Target, an antitoxin Xre/MbcA/ParS toxin-binding domain-containing protein from Hyphomicrobiales: MTYSGRPAPDTDAAQLLLDNNAKARALFFAEWPCLTSMQISEAAVHGSKNPSMATSRWKSGGKIFSVEHKGMEFFPAFQFQDGQPHETIGRVLSVLGKRKTGWQMAFWLTSPNGWLDGKRPAECLNDVDAVVGAAAEEAQTIVG

Starting antibody Fv, numbered sequentially along each chain: VH: QVQLQESGAELVRPGASVKLSCKASGYTGSFQADNWVKQRPGQGLEWIGNIFINLGYTNYNQKFKDKATLTVDKSSNTAYIQLSSPTSEDSAVYYCTRQHDLQFYWGQGTTLTVSA VL: DIQLTQSPALMSASPGEKVTMTCSASSSVDFLYWYQQKPRSSPKPWIYLTSNLASGVPARFSGSGSGTSYSLTISSMEAEDAATYYCQQRSQSHQTFGGGTKLELK

All structures and binding effects here are computed, not measured, and may be mistaken.

## Mutant 1: VL F31W/L49P

VL F31 rests on target A26, L27 and A30, and VL L49 also touches L27. Following F31W/L49P, predicted binding is far worse than for the parent sequence (the best design so far, kept until a mutant surpasses it). No reliable pose emerges. Tryptophan may crowd this helical patch, or proline may distort CDR-L2.

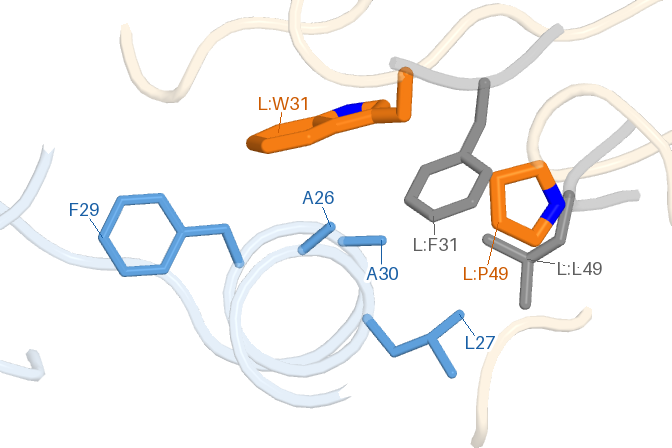
VL F31W/L49P near target A26, L27, F29 and A30, with old side chains gray, new ones orange and target residues blue. These views use one predicted model apiece and draw its polar contacts as dashes; a bond that most other predictions lack is treated as absent in the text.

## Mutant 2: VH Q99E/H100I

VH Q99 grazes target A30 and E31, and VH H100 grazes E123. The mutant is predicted to bind more loosely than the parent sequence. E99 remains marginal and I100 makes no lasting contact. Adding negative charge near target E31 may be unfavorable.

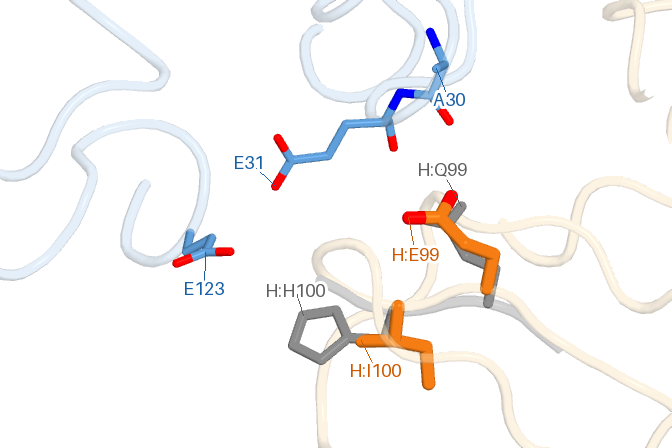
VH Q99E/H100I with target A30, E31 and E123.

## Mutant 3: VH D101G/VL F31L

VH D101 forms a salt bridge with target R120 but lies near the acidic E31 and E123. VL F31 covers target A26, L27 and A30. Predicted affinity after these changes is sharply reduced. The complex cannot be modelled with confidence, perhaps because a charge pair and aromatic packing disappear together.

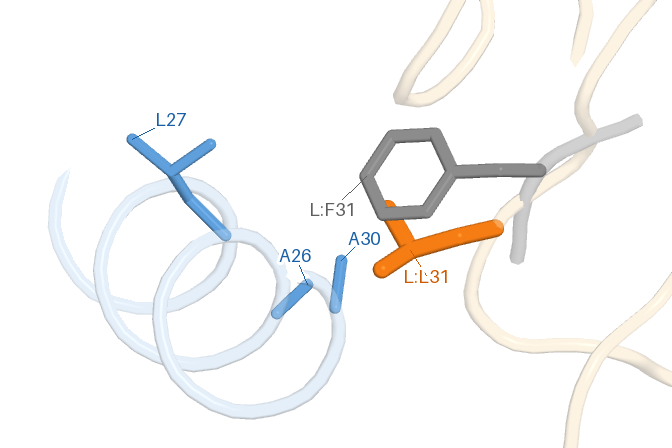
VL F31L with target A26, L27 and A30.

## Mutant 4: VH N54V/VL D30T

VH N54 hydrogen-bonds to the backbone of target F80, while VL D30 touches target A26 and pairs with K70. This mutant gives a large predicted affinity loss. Its placement is uncertain. Valine's side chain cannot hydrogen-bond and threonine has no charge, so either change could be responsible.

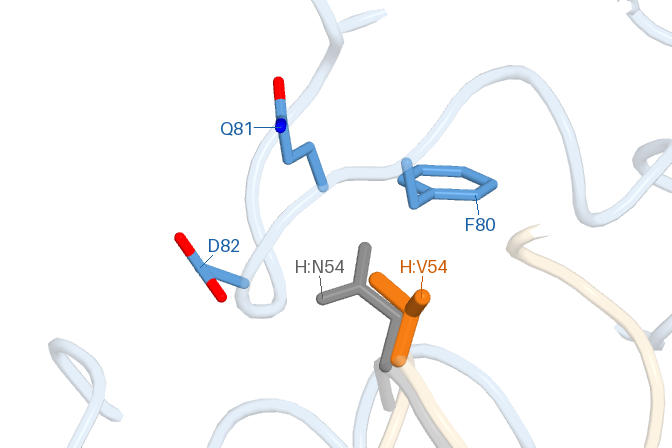
VH N54V laid onto the parent pose, with target F80, Q81 and D82.

## Mutant 5: VH L55H/VL L49N

VH L55 lies against target F80, and VL L49 against target L27. Replacing both probably impairs binding severely. No dependable pose is found, plausibly because two hydrophobic contacts receive polar side chains.

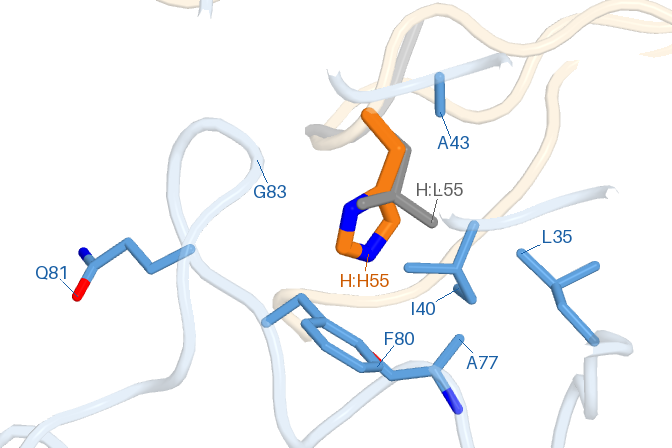
VH L55H laid onto the parent pose, with target L35, I40, A43, A77, F80, Q81 and G83.

## Mutant 6: VH Q32Y/F52Y

VH Q32 and F52 both touch target P33. Following Q32Y/F52Y, the target is expected to be bound about as well as before, and the parent sequence stays. Y32 has no stable contact, while Y52 keeps P33 and, like VH L55, reaches target L35. Gains and losses may cancel.

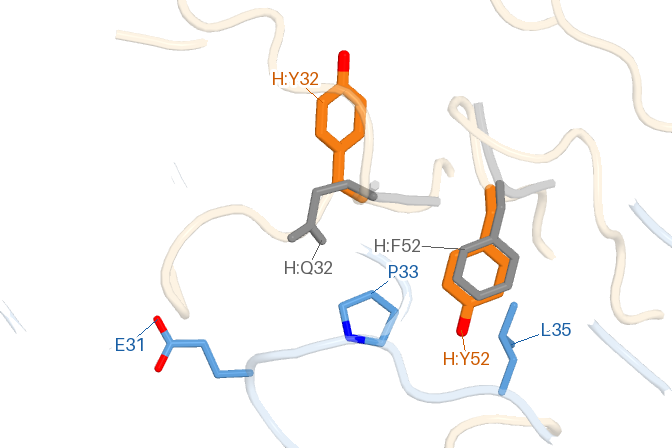
VH Q32Y/F52Y with target E31, P33 and L35.

## Mutant 7: VH Y57F/VL D30L

VH Y57 hydrogen-bonds to target Q39 and lies along Q39, E42 and A43. VL D30 contacts target A26 and K70. The result is a much looser predicted binder. The changes remove a hydroxyl and a charge, but without a trustworthy pose neither can be singled out.

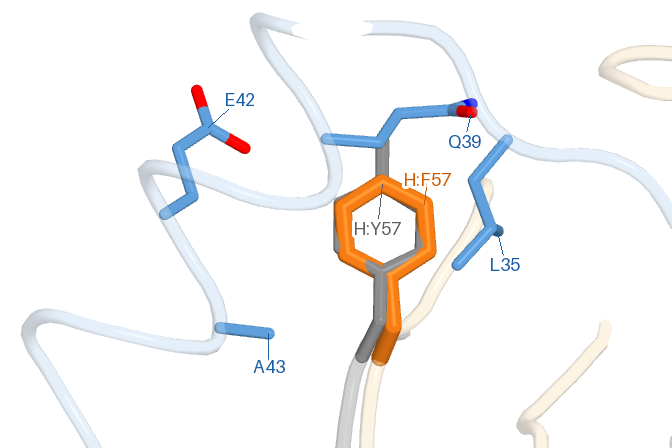
VH Y57F with target L35, Q39, E42 and A43.

## Mutant 8: VH N54G/L102I

VH N54 bonds to the target F80 backbone, and VH L102 leans on target E31. Modelled affinity after N54G/L102I is reduced. G54 makes backbone hydrogen bonds with target D82 and G83, and I102 keeps E31. As with valine, losing the asparagine amide may be the cost.

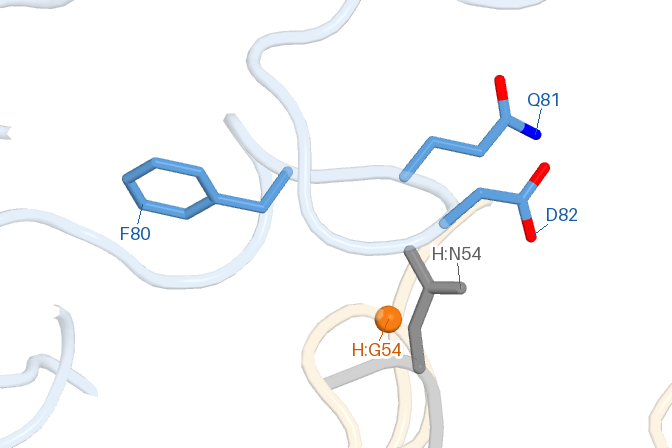
VH N54G with target F80, Q81 and D82.

## Mutant 9: VL F31L/S93T

VL F31 sits on target A26, L27 and A30, and VL S93 just brushes target Q39. The prediction is a loss of affinity. The antibody docks differently, with L31 on target T36, Q39 and M72, and T93 hydrogen-bonded to target E42. These contacts apparently do not make up for the original arrangement.

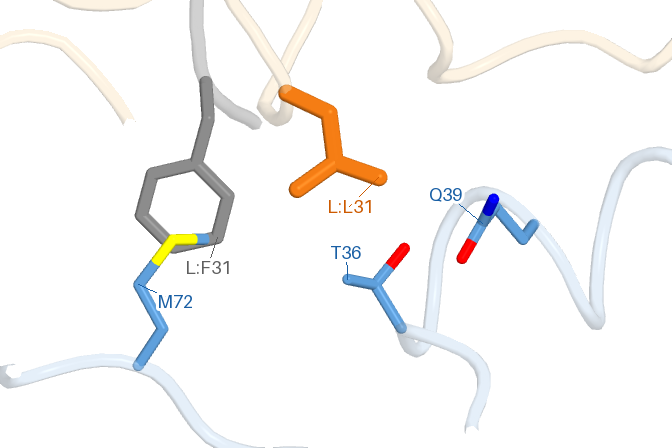
VL F31L with target T36, Q39 and M72, the old binder laid onto the new pose.

## Mutant 10: VH Q99I/VL Q92F

VH Q99 skims target A30 and E31. VL Q92 touches target F29 and hydrogen-bonds to the backbone of F29 and C34. Changing both probably impairs binding. The pose shifts, with I99 against target A30 and E31, and F92 against F29, H69 and F74. The added packing seems a poor exchange for glutamine's hydrogen bonds.

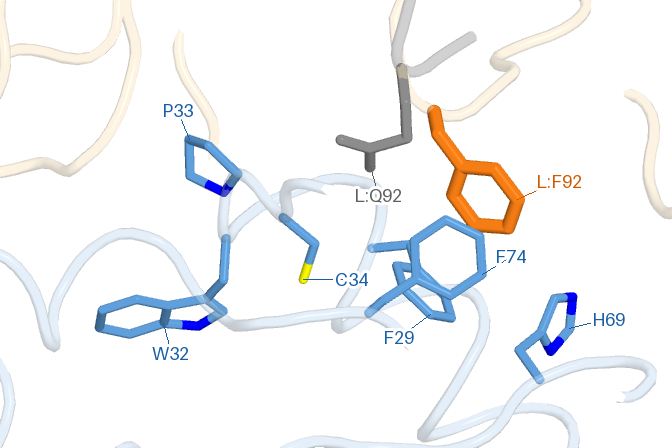
VL Q92F with target F29, W32, P33, C34, H69 and F74.

## Mutant 11: VH D101R/VL D30E

VH D101 pairs with target R120, close to E31 and E123, and VL D30 touches target A26 and pairs with K70. Following D101R/D30E, predicted binding is better, and this becomes the parent sequence. R101 forms a salt bridge with target E31 and packs against E31, W32 and R120, while VH H100 gains a hydrogen bond to E123. VL E30 keeps A26 but loses K70. A positive charge likely suits the two target glutamates despite nearby R120, though neither change is tested alone.

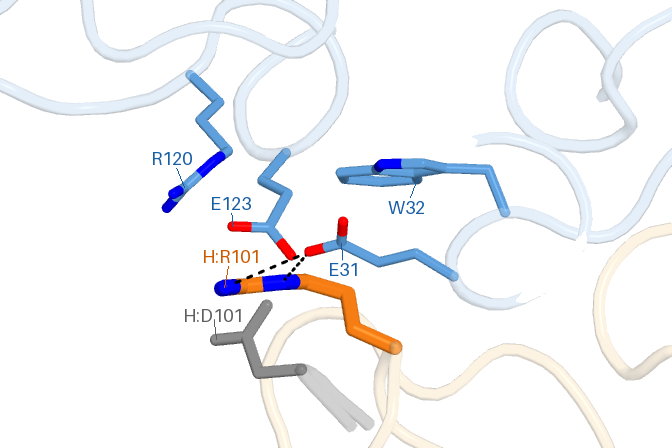
VH D101R with target E31, W32, R120 and E123.

## Mutant 12: VH L55T/R101Q

VH L55 now contacts target L35, A43 and F80, and VH R101 lies on E31, W32 and R120. The mutant is expected to bind far more loosely than the parent sequence. No convincing pose remains, possibly because threonine offers less hydrophobic surface and glutamine cannot form the salt bridge to target E31.

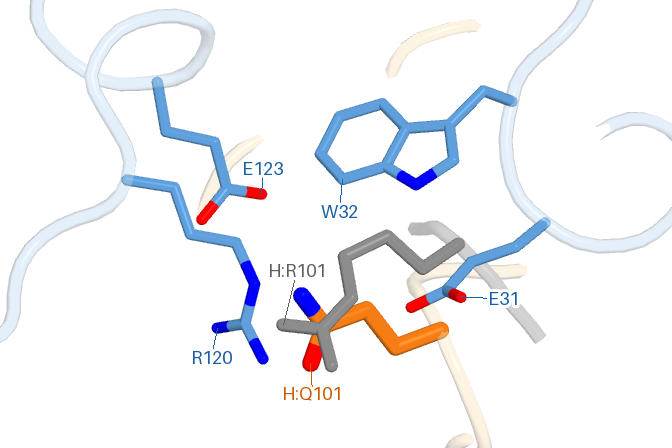
VH R101Q laid onto the parent pose, with target E31, W32, R120 and E123.

## Mutant 13: VH Q32Y/D34F

VH Q32 touches target P33, while VH D34 has no regular contact. Predicted affinity after Q32Y/D34F is improved, and both changes are carried forward. Y32 keeps P33 and hydrogen-bonds to the target E31 backbone. VH R101 switches its salt bridge to target E123, and VH N54 gains a bond to the target A77 backbone. F34 stays off the target. Since Q32Y brought no gain in mutant 6, its effect may depend on its neighbors.

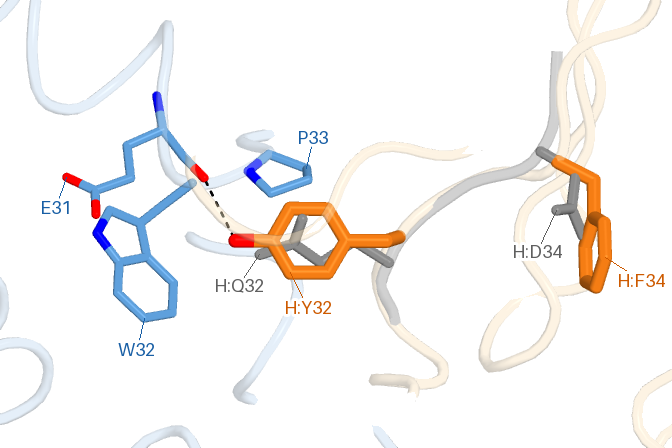
VH Q32Y/D34F with target E31, W32 and P33.

## Mutant 14: VH L55D/Y57R

VH L55 meets target A43 and F80, and VH Y57 lines Q39, E42 and A43. This pair gives a steep loss in predicted affinity. The binding mode is unresolved, and charges are probably unwelcome on this largely nonpolar patch.

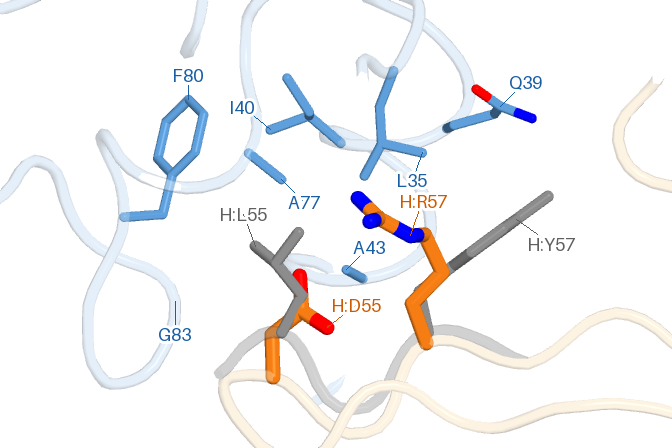
VH L55D/Y57R laid onto the parent pose, with target L35, Q39, I40, A43, A77, F80 and G83.

## Mutant 15: VH Y32R/Q99L

VH Y32 rests on target P33 and bonds to the E31 backbone, and VH Q99 now bonds to the target A30 backbone. Y32R/Q99L probably weakens binding greatly. R32 keeps the E31 bond and pairs with target E123 but leaves P33, while L99 loses the A30 bond. VH H100 and R101 also shed contacts. The new salt bridge appears too little compensation.

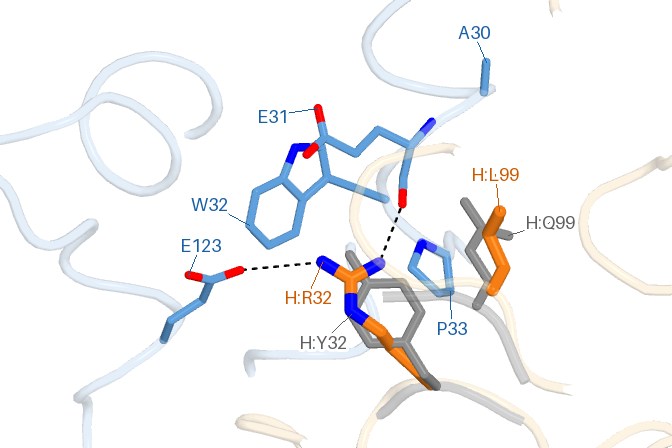
VH Y32R/Q99L with target A30, E31, W32, P33 and E123.

## Mutant 16: VH L55I/Y57V

VH L55 contacts target A43 and F80, with VH Y57 along Q39, E42 and A43. Following L55I/Y57V, the target is predicted to be bound better, making this the parent sequence. I55 packs against target I40, F80 and G83, and V57 against L35, Q39 and I40. VH F52 reaches target A77 and VH N59 hydrogen-bonds to Q39, although VH H100 and R101 lose contacts. The compact, branched pair may let CDR-H2 settle closer around target I40.

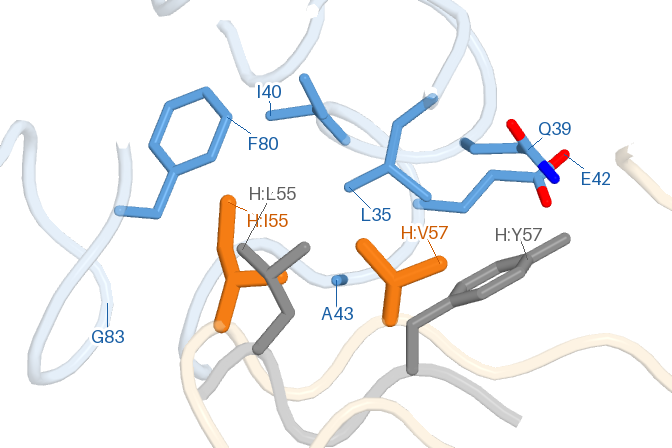
VH L55I/Y57V with target L35, Q39, I40, E42, A43, F80 and G83.

## Mutant 17: VL F31L/R90E

VL F31 spans target A26, L27 and A30, whereas VL R90 makes no consistent contact. The mutant is predicted to bind about as tightly as the parent sequence, which is retained. L31 touches only A30, E90 stays off the target, and VH R101 returns to target E31. The contacts do not explain why leucine is tolerated here, unlike in mutants 3 and 9.

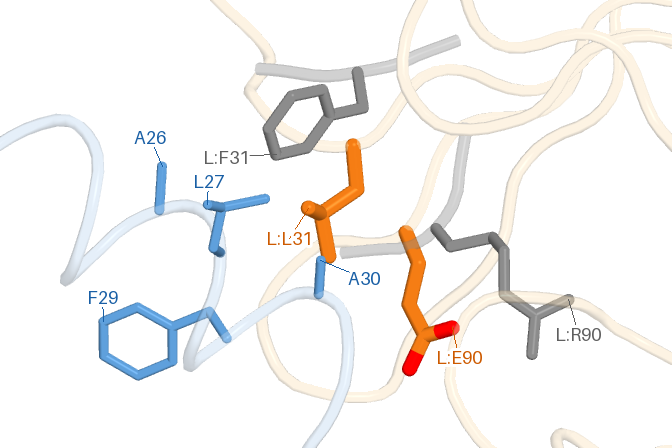
VL F31L/R90E with target A26, L27, F29 and A30.

## What the target wants

The best design is mutant 16, which carries VH Q32Y/D34F/L55I/Y57V/D101R and VL D30E. Its interface is confidently modelled, and its predicted binding is far better than at the start.

Final sequence: VH: QVQLQESGAELVRPGASVKLSCKASGYTGSFYAFNWVKQRPGQGLEWIGNIFINIGVTNYNQKFKDKATLTVDKSSNTAYIQLSSPTSEDSAVYYCTRQHRLQFYWGQGTTLTVSA VL: DIQLTQSPALMSASPGEKVTMTCSASSSVEFLYWYQQKPRSSPKPWIYLTSNLASGVPARFSGSGSGTSYSLTISSMEAEDAATYYCQQRSQSHQTFGGGTKLELK

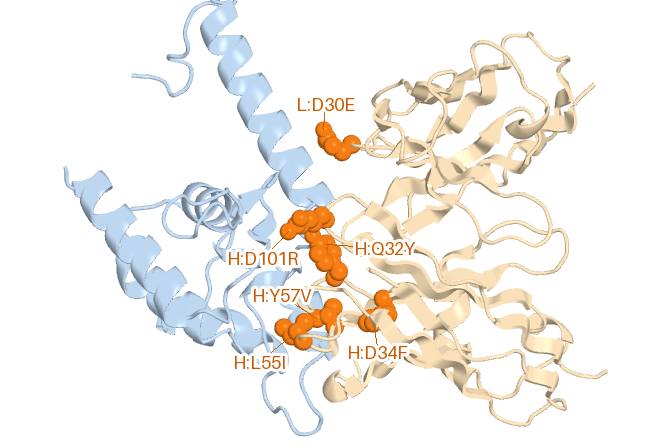
The final complex, with the target pale blue, the binder pale orange and changed side chains as orange spheres.

The predictions favor branched hydrophobic residues at VH 55 and 57, against target L35, I40 and F80. They favor aromatics at VH 32 and 52 around target P33, and arginine at VH 101 near target E31 and E123. VH F31 on target W32, A77 and F78, and VH K74 paired with target D82, persist but are never varied.

The amides of VH N54, VH Q99 and VL Q92 bond to the target backbone, and every mutant replacing one is predicted to bind worse. On the helix bearing target A26, L27 and A30, the predictions favor keeping an acidic VL 30 and the hydrophobic VL F31 and L49, though the final design tolerates L31 alongside R90E.

They disfavor polar or charged residues at VH 55, neutral ones at VH 101, and trading backbone hydrogen bonds for bulk. Every mutant combines two changes, so these single-position preferences remain inferences.